User: The target is an ACT domain-containing protein from Paenibacillus, possibly just one domain of it. The binder is an antibody Fv, numbered sequentially along each chain.

Target: MRTHVLSILLERRPQALQRVTGLLSRGNVDVERWVLGMGDEKDEWQVVLAIRADNTGLNWLIQRLDRQLEVTTVTCCDWKDPEIREWVSRVTGLPCERED

Starting antibody: VH: DVQLQESGPSLVKPSQTLSLTCSVTGDSVSRGAWSWIRKFPGNRLEYMGFVYASGSANYNPSLKSRISITRDTSKNQYYLDLNSVTTEDTATYYCANKKLEYWGQGTLVTVSA VL: DIVLTQSPATLSVTPGNSVSLSCRASQSVFNNLHWYQQKSHESPRLLIKYTFFLESGIPSRFSGSGSGTDFTLSINSVETEDFGMYFCQQDYNNRVTFGGGTKLEIK

Predicted structure:
């Protein structure tokens, strides 16, 4: 079990959020934090998730998110990388605390 | 199941607008996002941009001043317009879904006087 | 823009041997690196998504590895239908770019 950060870009539609949250509830993942914000375009949302999962759960979630028609990009990051932590902080305002 | 087919002129003169159509079957342009890609002579691929089902588009910054990607849900088609073309816009043009899983066959467009 | 540099530009191989194709990114793209095959007169065909995930219908002799800036596509026991162009592609932050390609040809 490790902490992962996912950045999800999706079309700004309520049903897209419903599909994302449905996948989170079905997955074997523990959601620690999540933030919804506007993407770079007015018709985009960005969801940033901090989750705990093993590799099987993480890979399942990435593939399921990628298959959602309204989801355009899924990026998985490692909390240990300083560039990833800075990027997450800039986009979301989330503190990048690291735990093993 | 999903098929994409490009159509449009194969020859365009400099300074004109290059206009292409992508016809989609097996899926609906009213859902998801749809993109255009081009391949230059010499095998260099360039992502041009995409359009959401809502009609909002995201363009490659290098093309933003002269590109337009639109769609028509009643015809299940989406379109590329590239203004003020030069010979350097000669390429094979592909339509594809945003995630680049399904591609059209491609259409060669030559820009010459 | 994130530049993807593929090497070698051309790789000659005898069928039955194994090969590795390299893709290097100018900055980290995390695991957002995908691989395509394009044969003469055909459209690109997606092989691998997110560095590791083999697409449905792609032979298991294809595999991907790497992370961050260094990525590899491996083909075990190359078959005659495998010859053609191979491209890497990244989609980190919706700014999609492609590598220059590696041509795989018969030795």
């Amino acid at each position: 079990m490790r902490t992962h950060v996912l950045s999800i870009l999706l079309e700004r539609r309520p049903q897209a959020l419903q599909r994302v949250t449905g996948l989170l509830s079905r997955g074997n993942v523990d959601v620690e934090r999540w933030v919804l914000g506007m993407g770079d375009e007015k018709d985009e949302w960005q969801v940033v998730l901090a989750i705990r999962a093993d590799n099987t759960g993480l890979n399942w979630l990435i593939q399921r998110l990628d298959r959602q028609l309204e989801v355009t990009t899924v990026t998985c990051c490692d909390w240990k990388d300083p560039e990833i932590r800075e990027w997450v902080s800039r986009v979301t305002g989330l503190p990048c605390e690291r735990e093993d | 199941d999903v098929q994409l087919q490009e159509s449009g002129p194969s020859l365009v003169k400099p300074s004109q607008t290059l206009s292409l159509t992508c016809s989609v079957t097996g899926d609906s342009v009213s859902r998801g996002a749809w993109s255009w890609i081009r391949k230059f002579p010499g095998n260099r691929l360039e992502y041009m941009g995409f359009v959401y089902a809502s009609g909002s588009a995201n363009y490659n910054p290098s093309l933003k001043s002269r590109i337009s990607i639109t769609r028509d849900t009643s015809k299940n088609q989406y379109y590329l317009d590239l203004n003020s073309v030069t010979t350097e816009d000669t390429a094979t043009y592909y339509c594809a879904n945003k995630k680049l899983e399904y591609w059209g066959q491609g259409t060669l467009v030559t820009v010459s006087a | 823009d994130i530049v993807l540099t593929q090497s070698p530009a051309t790789l000659s191989v005898t069928p039955g041997n194994s090969v590795s194709l390299s893709c290097r990114a100018s900055q980290s793209v995390f695991n957002n690196l995908h691989w395509y095959q394009q044969k003469s007169h055909e459209s690109p065909r997606l092989l691998i998504k997110y560095t590791f995930f083999l697409e449905s219908g792609i032979p298991s002799r294809f595999s991907g590895s790497g992370s961050g800036t260094d990525f590899t596509l491996s083909i075990n026991s190359v078959e005659t239908e495998d010859f053609g162009m191979y491209f890497c592609q990244q989609d980190y932050n919706n700014r999609v770019t492609f590598g220059g390609g590696t041509k795989l040809e018969i030795k």

What is the site like?

Reply: It spans strands, loops and a helix, with acidic residues such as Glu11, Glu44 and Asp66 near the uncharged stretch from Thr72 to Cys77. I label antibody residues heavy or light; unlabelled ones are the target's. All structures and changes in binding here are computed, not measured. Each variant is compared with the template, the best design so far.

User: What happens with heavy Phe50Tyr plus light Phe30Arg, Lys49Trp and Tyr92Phe?

Reply: Predicted binding is weaker. Heavy Tyr50 gains a hydrogen bond to Glu44, light Arg30 lies against Thr75 and Cys77, and light Phe92 still covers Thr75. However, light Trp49 gives up the lysine's salt bridge to Asp66, and light Tyr50 loses that aspartate too. Leaving the acid without these partners may be the cost.

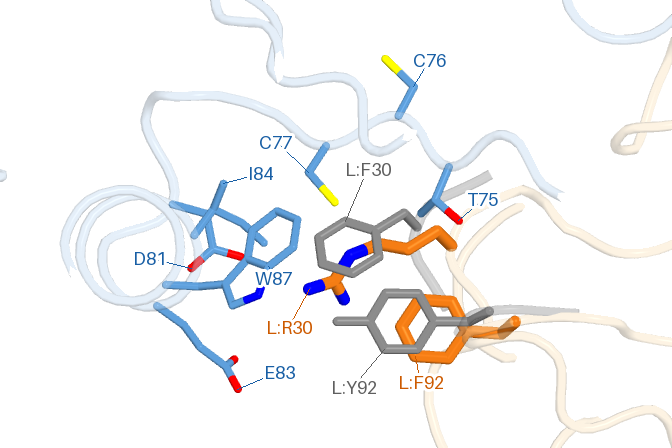
Light Phe30Arg and Tyr92Phe near Thr75, Cys77 and Asp81, with old side chains gray, new ones orange and target residues blue. In every panel, a dashed line is a polar contact in that particular model; only those that persist from model to model count as bonds in the text.

User: And heavy Tyr52Arg and Lys99Phe with light Tyr50Phe and Asn94Gly?

Reply: This variant ranks far lower, and its placement is too uncertain to read contacts from. In the template, heavy Tyr52 and light Asn94 hydrogen-bond to Glu44, light Tyr50 to Asp66, and heavy Lys99 to the backbone of Asp66, Gln68 and Val71. Disturbing them together may be too much, but no single mutation can be blamed.

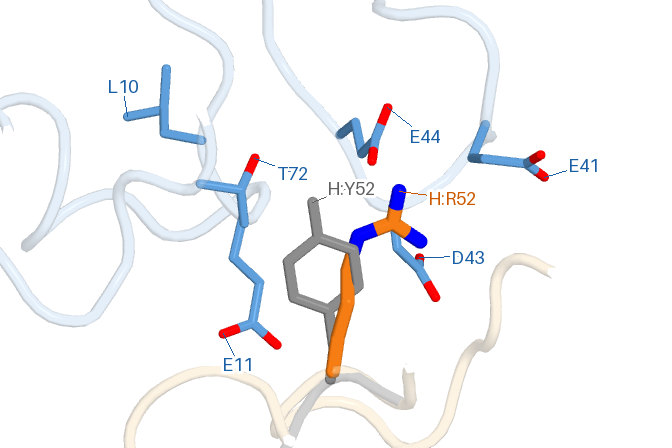
Heavy Tyr52Arg, laid onto the template's pose, near Glu11, Glu44 and Thr72.

User: What about light Asn94Arg alone?

Reply: The predicted effect is positive. The asparagine in CDR-L3 hydrogen-bonds to Glu44 and Thr73. Arginine instead forms salt bridges with Asp40 and Glu44, hydrogen-bonds to Gln46 and rests against Leu9. A long, positive side chain appears to suit this acidic patch, and the variant becomes the template.

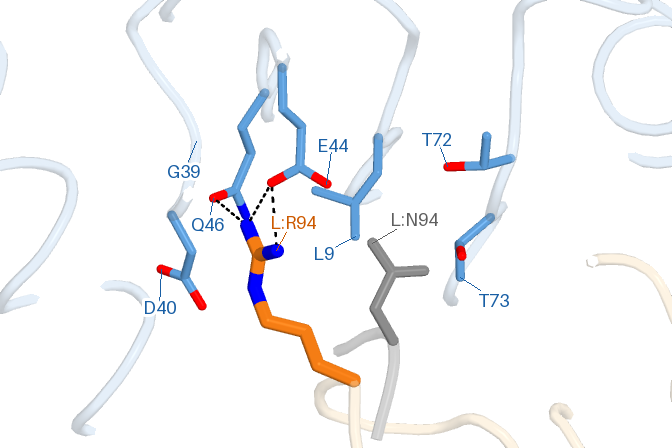
Light Asn94Arg with Leu9, Asp40, Glu44 and Gln46.

User: How does heavy Ser56Leu fare?

Reply: It is far inferior by the score. The serine in CDR-H2 hydrogen-bonds to Asp43. Leucine touches Lys42 and Asp43 but cannot make that bond, and neighbouring heavy Ser54 stops packing against Asp43. A bulky, greasy group probably fits poorly against this charged loop.

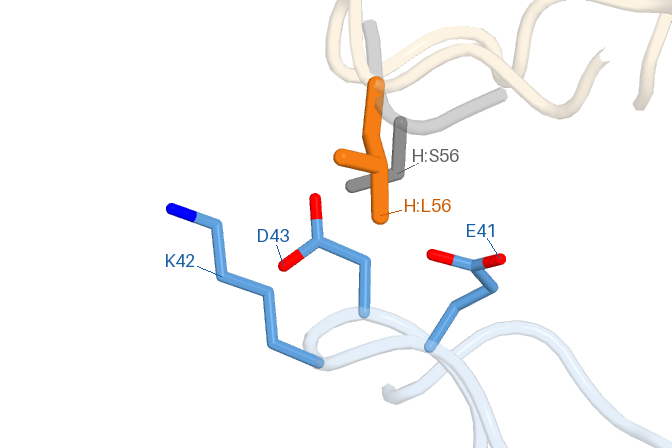
Heavy Ser56Leu beside Glu41, Lys42 and Asp43.

User: And heavy Ala57Lys, next door?

Reply: Predicted binding weakens. Like the alanine, the lysine only grazes Glu41, so its charge finds no salt bridge. Meanwhile heavy Ser54 loses its hydrogen bond to Asp43, and heavy Ser30 its backbone bond to Arg13, which suggests a disturbance of the nearby loops.

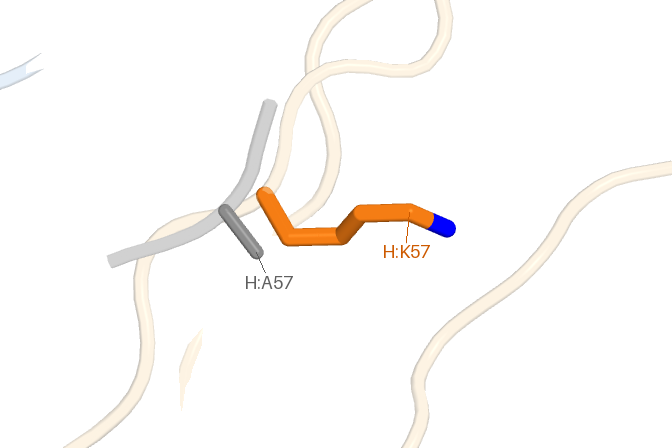
Heavy Ala57Lys, with no target residue close enough to draw.

User: What do heavy Gly32Ala and Tyr52Gly with light Asn32His do?

Reply: They rank far lower, with no reliable placement on the target. Heavy Gly32 has little contact to lose, but glycine at heavy 52 removes a ring that covers Glu11, Glu44 and Thr72. Histidine at light 32 replaces an asparagine bonded to the Cys76 backbone. Either change could matter.

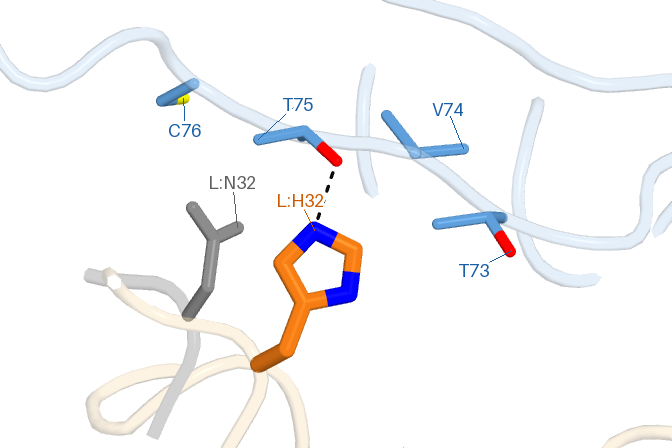
Light Asn32His beside Thr73, Val74, Thr75 and Cys76.

User: How about heavy Tyr52Ser and Ser56Pro with light Arg94Pro?

Reply: The predicted effect is negative, and the antibody shifts position. Heavy Ser52 only brushes Glu11, and neither proline holds a steady contact, so these positions lose their bonds to Asp40, Asp43 and Glu44. New interactions, including a salt bridge from heavy Lys99 to Asp66, apparently fail to compensate.

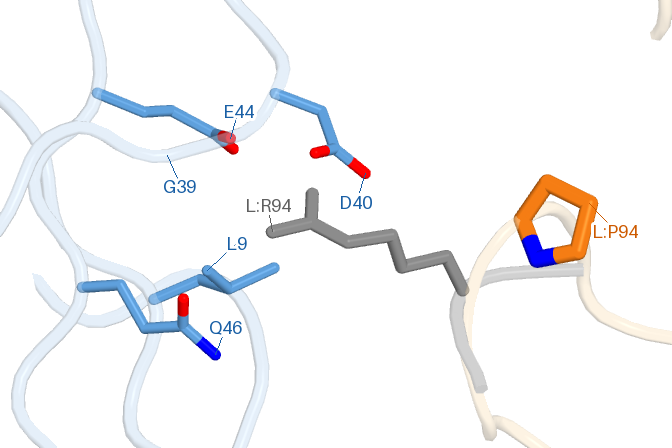
Light Arg94Pro near Leu9, Asp40, Glu44 and Gln46.

User: What comes of heavy Gly32Arg, Tyr52Arg and Lys98Gln with light Phe30Arg?

Reply: Predicted binding is stronger, and all four are carried forward. Heavy Arg52 replaces the tyrosine's hydrogen bond to Glu44 with a salt bridge, while light Arg30 stays against Cys76 and Cys77 and adds a salt bridge to Asp81. Heavy Arg32 reaches Leu69, which glycine hardly touches. Heavy Gln98 trades the lysine's bond to Thr73 for one to the Thr72 backbone.

Charge pairing plausibly helps, though the credit is shared. Heavy Arg52 and light Arg30 each appear in an earlier, lower-ranking variant, so the accompanying mutations matter.

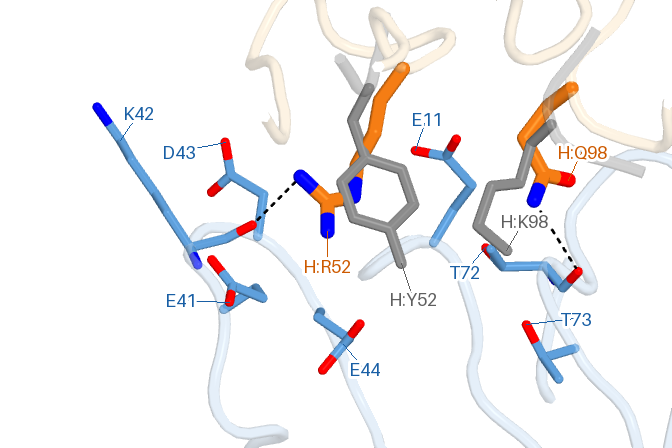
Heavy Tyr52Arg and Lys98Gln near Glu11, Lys42, Glu44 and Thr72.

User: And heavy Ala53Ile and Asn58Ser with light Val96Tyr?

Reply: This variant is superior by the score and becomes the template. Heavy Ile53 keeps the alanine's backbone bond to Glu11 and adds packing against Glu11, Leu69 and Glu70, as a larger nonpolar side chain can. Heavy Ser58 hydrogen-bonds to Glu41, which the asparagine merely touches, and heavy Arg52 gains a salt bridge there. Light Tyr96 reaches Thr73, where valine has no steady contact. This variant alone cannot separate their contributions.

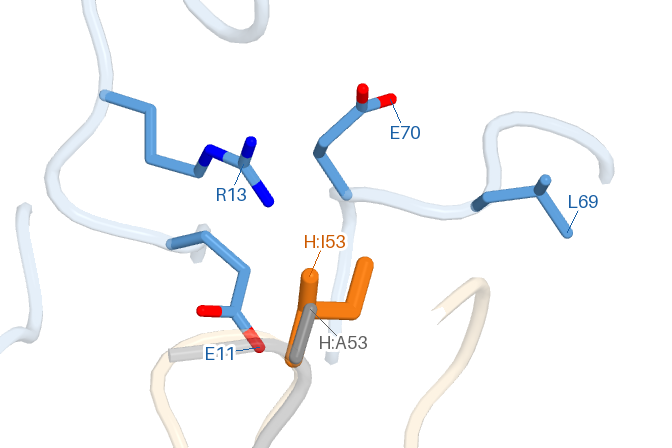
Heavy Ala53Ile with Glu11, Arg13, Leu69 and Glu70.

User: What does light Tyr96Gln do?

Reply: Predicted binding is essentially unchanged, and the template keeps tyrosine. Glutamine loses the contact with Thr73 at no clear cost. That suggests the preceding gain owes more to the heavy-chain mutations than to this ring.

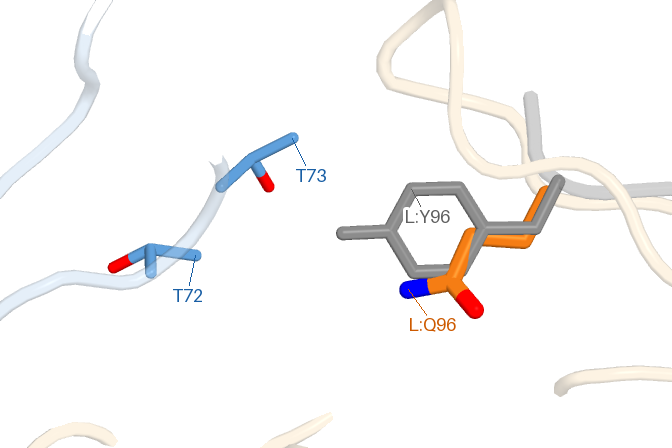
Light Tyr96Gln near Thr72 and Thr73.

User: And light Arg30Lys?

Reply: It ranks about level, so arginine stays. Lysine in CDR-L1 lets go of Cys77 but retains the packing on Cys76 and the salt bridge to Asp81. Either long, positive side chain seems to serve.

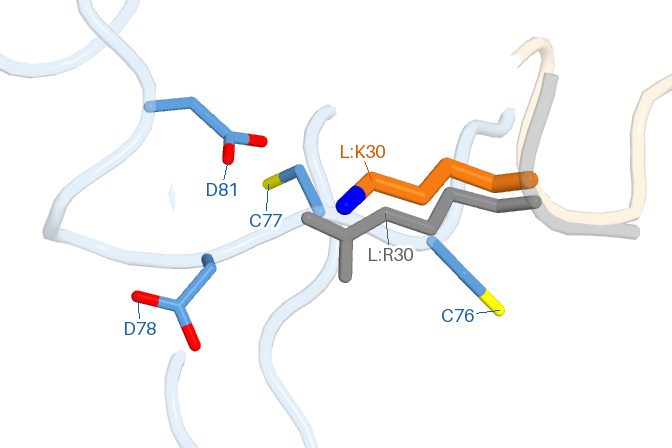
Light Arg30Lys beside Cys76, Cys77, Asp78 and Asp81.

User: What about heavy Arg52Phe and Ala57Pro with light Arg30Phe and Asp91Ser?

Reply: The variant ranks lower. Heavy Phe52 lies against Glu11, Asp43 and Glu44, and light Phe30 against Thr75, Cys76, Cys77 and Ile84, but the arginines' salt bridges to Glu41, Glu44 and Asp81 disappear. Heavy 57 and light 91 make little or no contact before or after. Packing seems a poor substitute for charge pairing here, though the proline could also affect its loop.

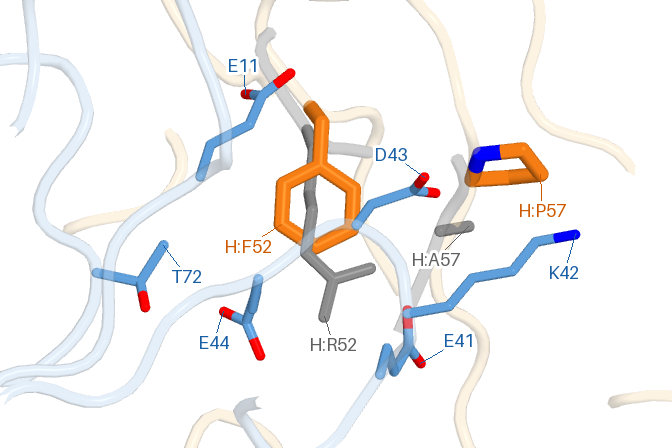
Heavy Arg52Phe and Ala57Pro near Glu11, Glu41, Asp43 and Glu44.

User: How do light Tyr50Glu, Phe53Tyr and Arg94Tyr fare?

Reply: Predicted binding is much weaker, and no dependable arrangement emerges. In the template, light Tyr50 packs against Ile62, Asp66 and Val74 and hydrogen-bonds to Asp66, so glutamate there might be repelled. Tyrosine at light 94 cannot keep the arginine's salt bridges, now with Glu41 and Glu44. The effect of adding a hydroxyl to light Phe53, beside Asn59 and Gln63, is unclear.

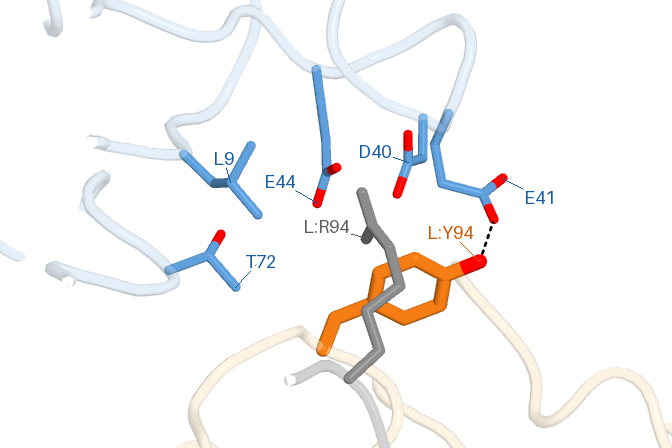
Light Arg94Tyr near Asp40, Glu41 and Glu44.

User: And heavy Arg32Leu with light Asn32Val and Tyr92Phe?

Reply: The result is inferior by the score. Heavy Leu32 still touches Leu69, and both light-chain replacements still touch Thr75. But light Val32 loses the asparagine's hydrogen bonds to the backbone of Val74 and Cys76, and light Phe92 lacks the hydroxyl that bonds to Asp81. These polar groups probably contribute something that packing does not replace.

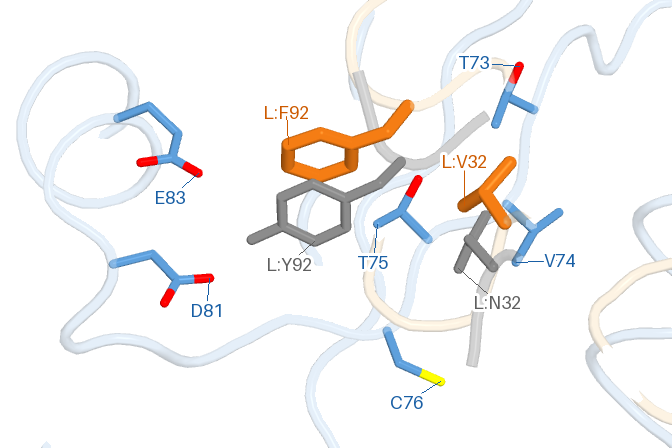
Light Asn32Val and Tyr92Phe with Val74, Thr75, Cys76 and Asp81.

User: What happens with heavy Ile53Thr plus light Phe53Leu and Tyr92Asp?

Reply: The predicted effect is strongly negative. Heavy Thr53 adds hydrogen bonds to Glu11 and Arg13 but loses Leu69 and Glu70. Light Leu53 keeps Gln63 but leaves Asn59. Light Asp92 scarcely reaches Thr75, loses the bond to Asp81 and brings negative charge toward an acidic area. Reduced packing and repulsion may both contribute.

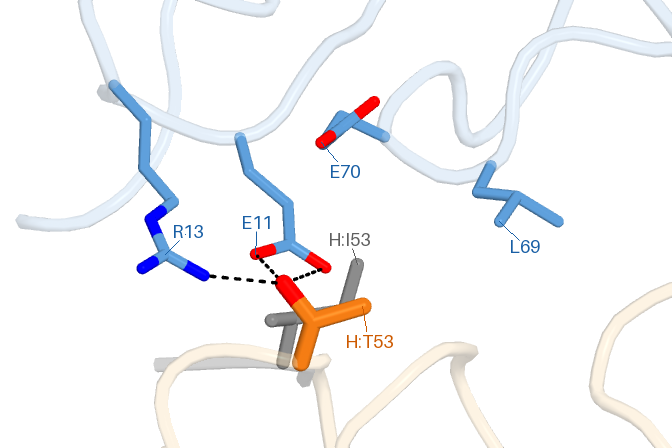
Heavy Ile53Thr with Glu11, Arg13, Leu69 and Glu70.

User: Which design is best overall?

Reply: It is the template carrying heavy Gly32Arg, Tyr52Arg, Ala53Ile, Asn58Ser and Lys98Gln with light Phe30Arg, Asn94Arg and Val96Tyr. It ranks far higher than the starting antibody, and its interface is predicted with confidence.

Final antibody: VH: DVQLQESGPSLVKPSQTLSLTCSVTGDSVSRRAWSWIRKFPGNRLEYMGFVRISGSASYNPSLKSRISITRDTSKNQYYLDLNSVTTEDTATYYCANQKLEYWGQGTLVTVSA VL: DIVLTQSPATLSVTPGNSVSLSCRASQSVRNNLHWYQQKSHESPRLLIKYTFFLESGIPSRFSGSGSGTDFTLSINSVETEDFGMYFCQQDYNRRYTFGGGTKLEIK

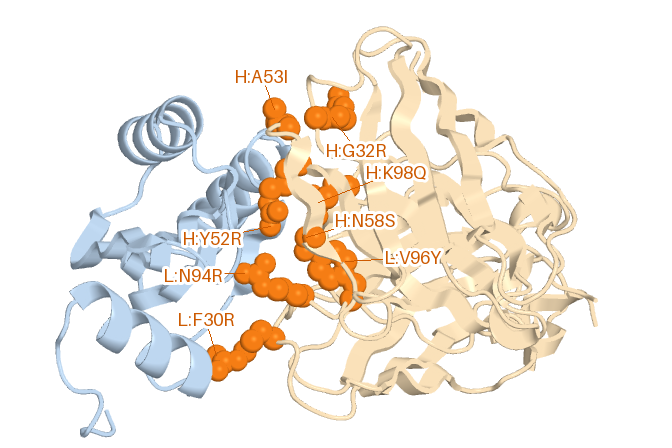
The whole final complex, with the target pale blue, the antibody pale orange and side chains that differ from the start as orange spheres.

User: So what does this target want from a binder?

Reply: The predictions favor positive side chains placed where they reach an acid: arginine at light 94 and heavy 52 for Glu41 and Glu44, and arginine or lysine at light 30 for Asp81. Light Arg94 is the only gain shown by a single mutation.

They also favor small hydroxyl side chains at heavy 56 and 58, facing Asp43 and Glu41, and a nonpolar one at heavy 53, against Leu69. Around Asp66, the best design keeps light Lys49, light Tyr50 and heavy Lys99, with light Phe53 on the helix nearby. Along Val74 to Asp81, it relies on the amide of light Asn32 and the ring and hydroxyl of light Tyr92. Light 96 accepts tyrosine or glutamine.

The predictions argue against leucine at heavy 56 and against lysine at heavy 57, where it finds no partner. On the less direct evidence of combined mutations, they also disfavor acids at light 50 or 92, stripping down heavy 52, and trading salt bridges or hydrogen bonds for nonpolar contact alone.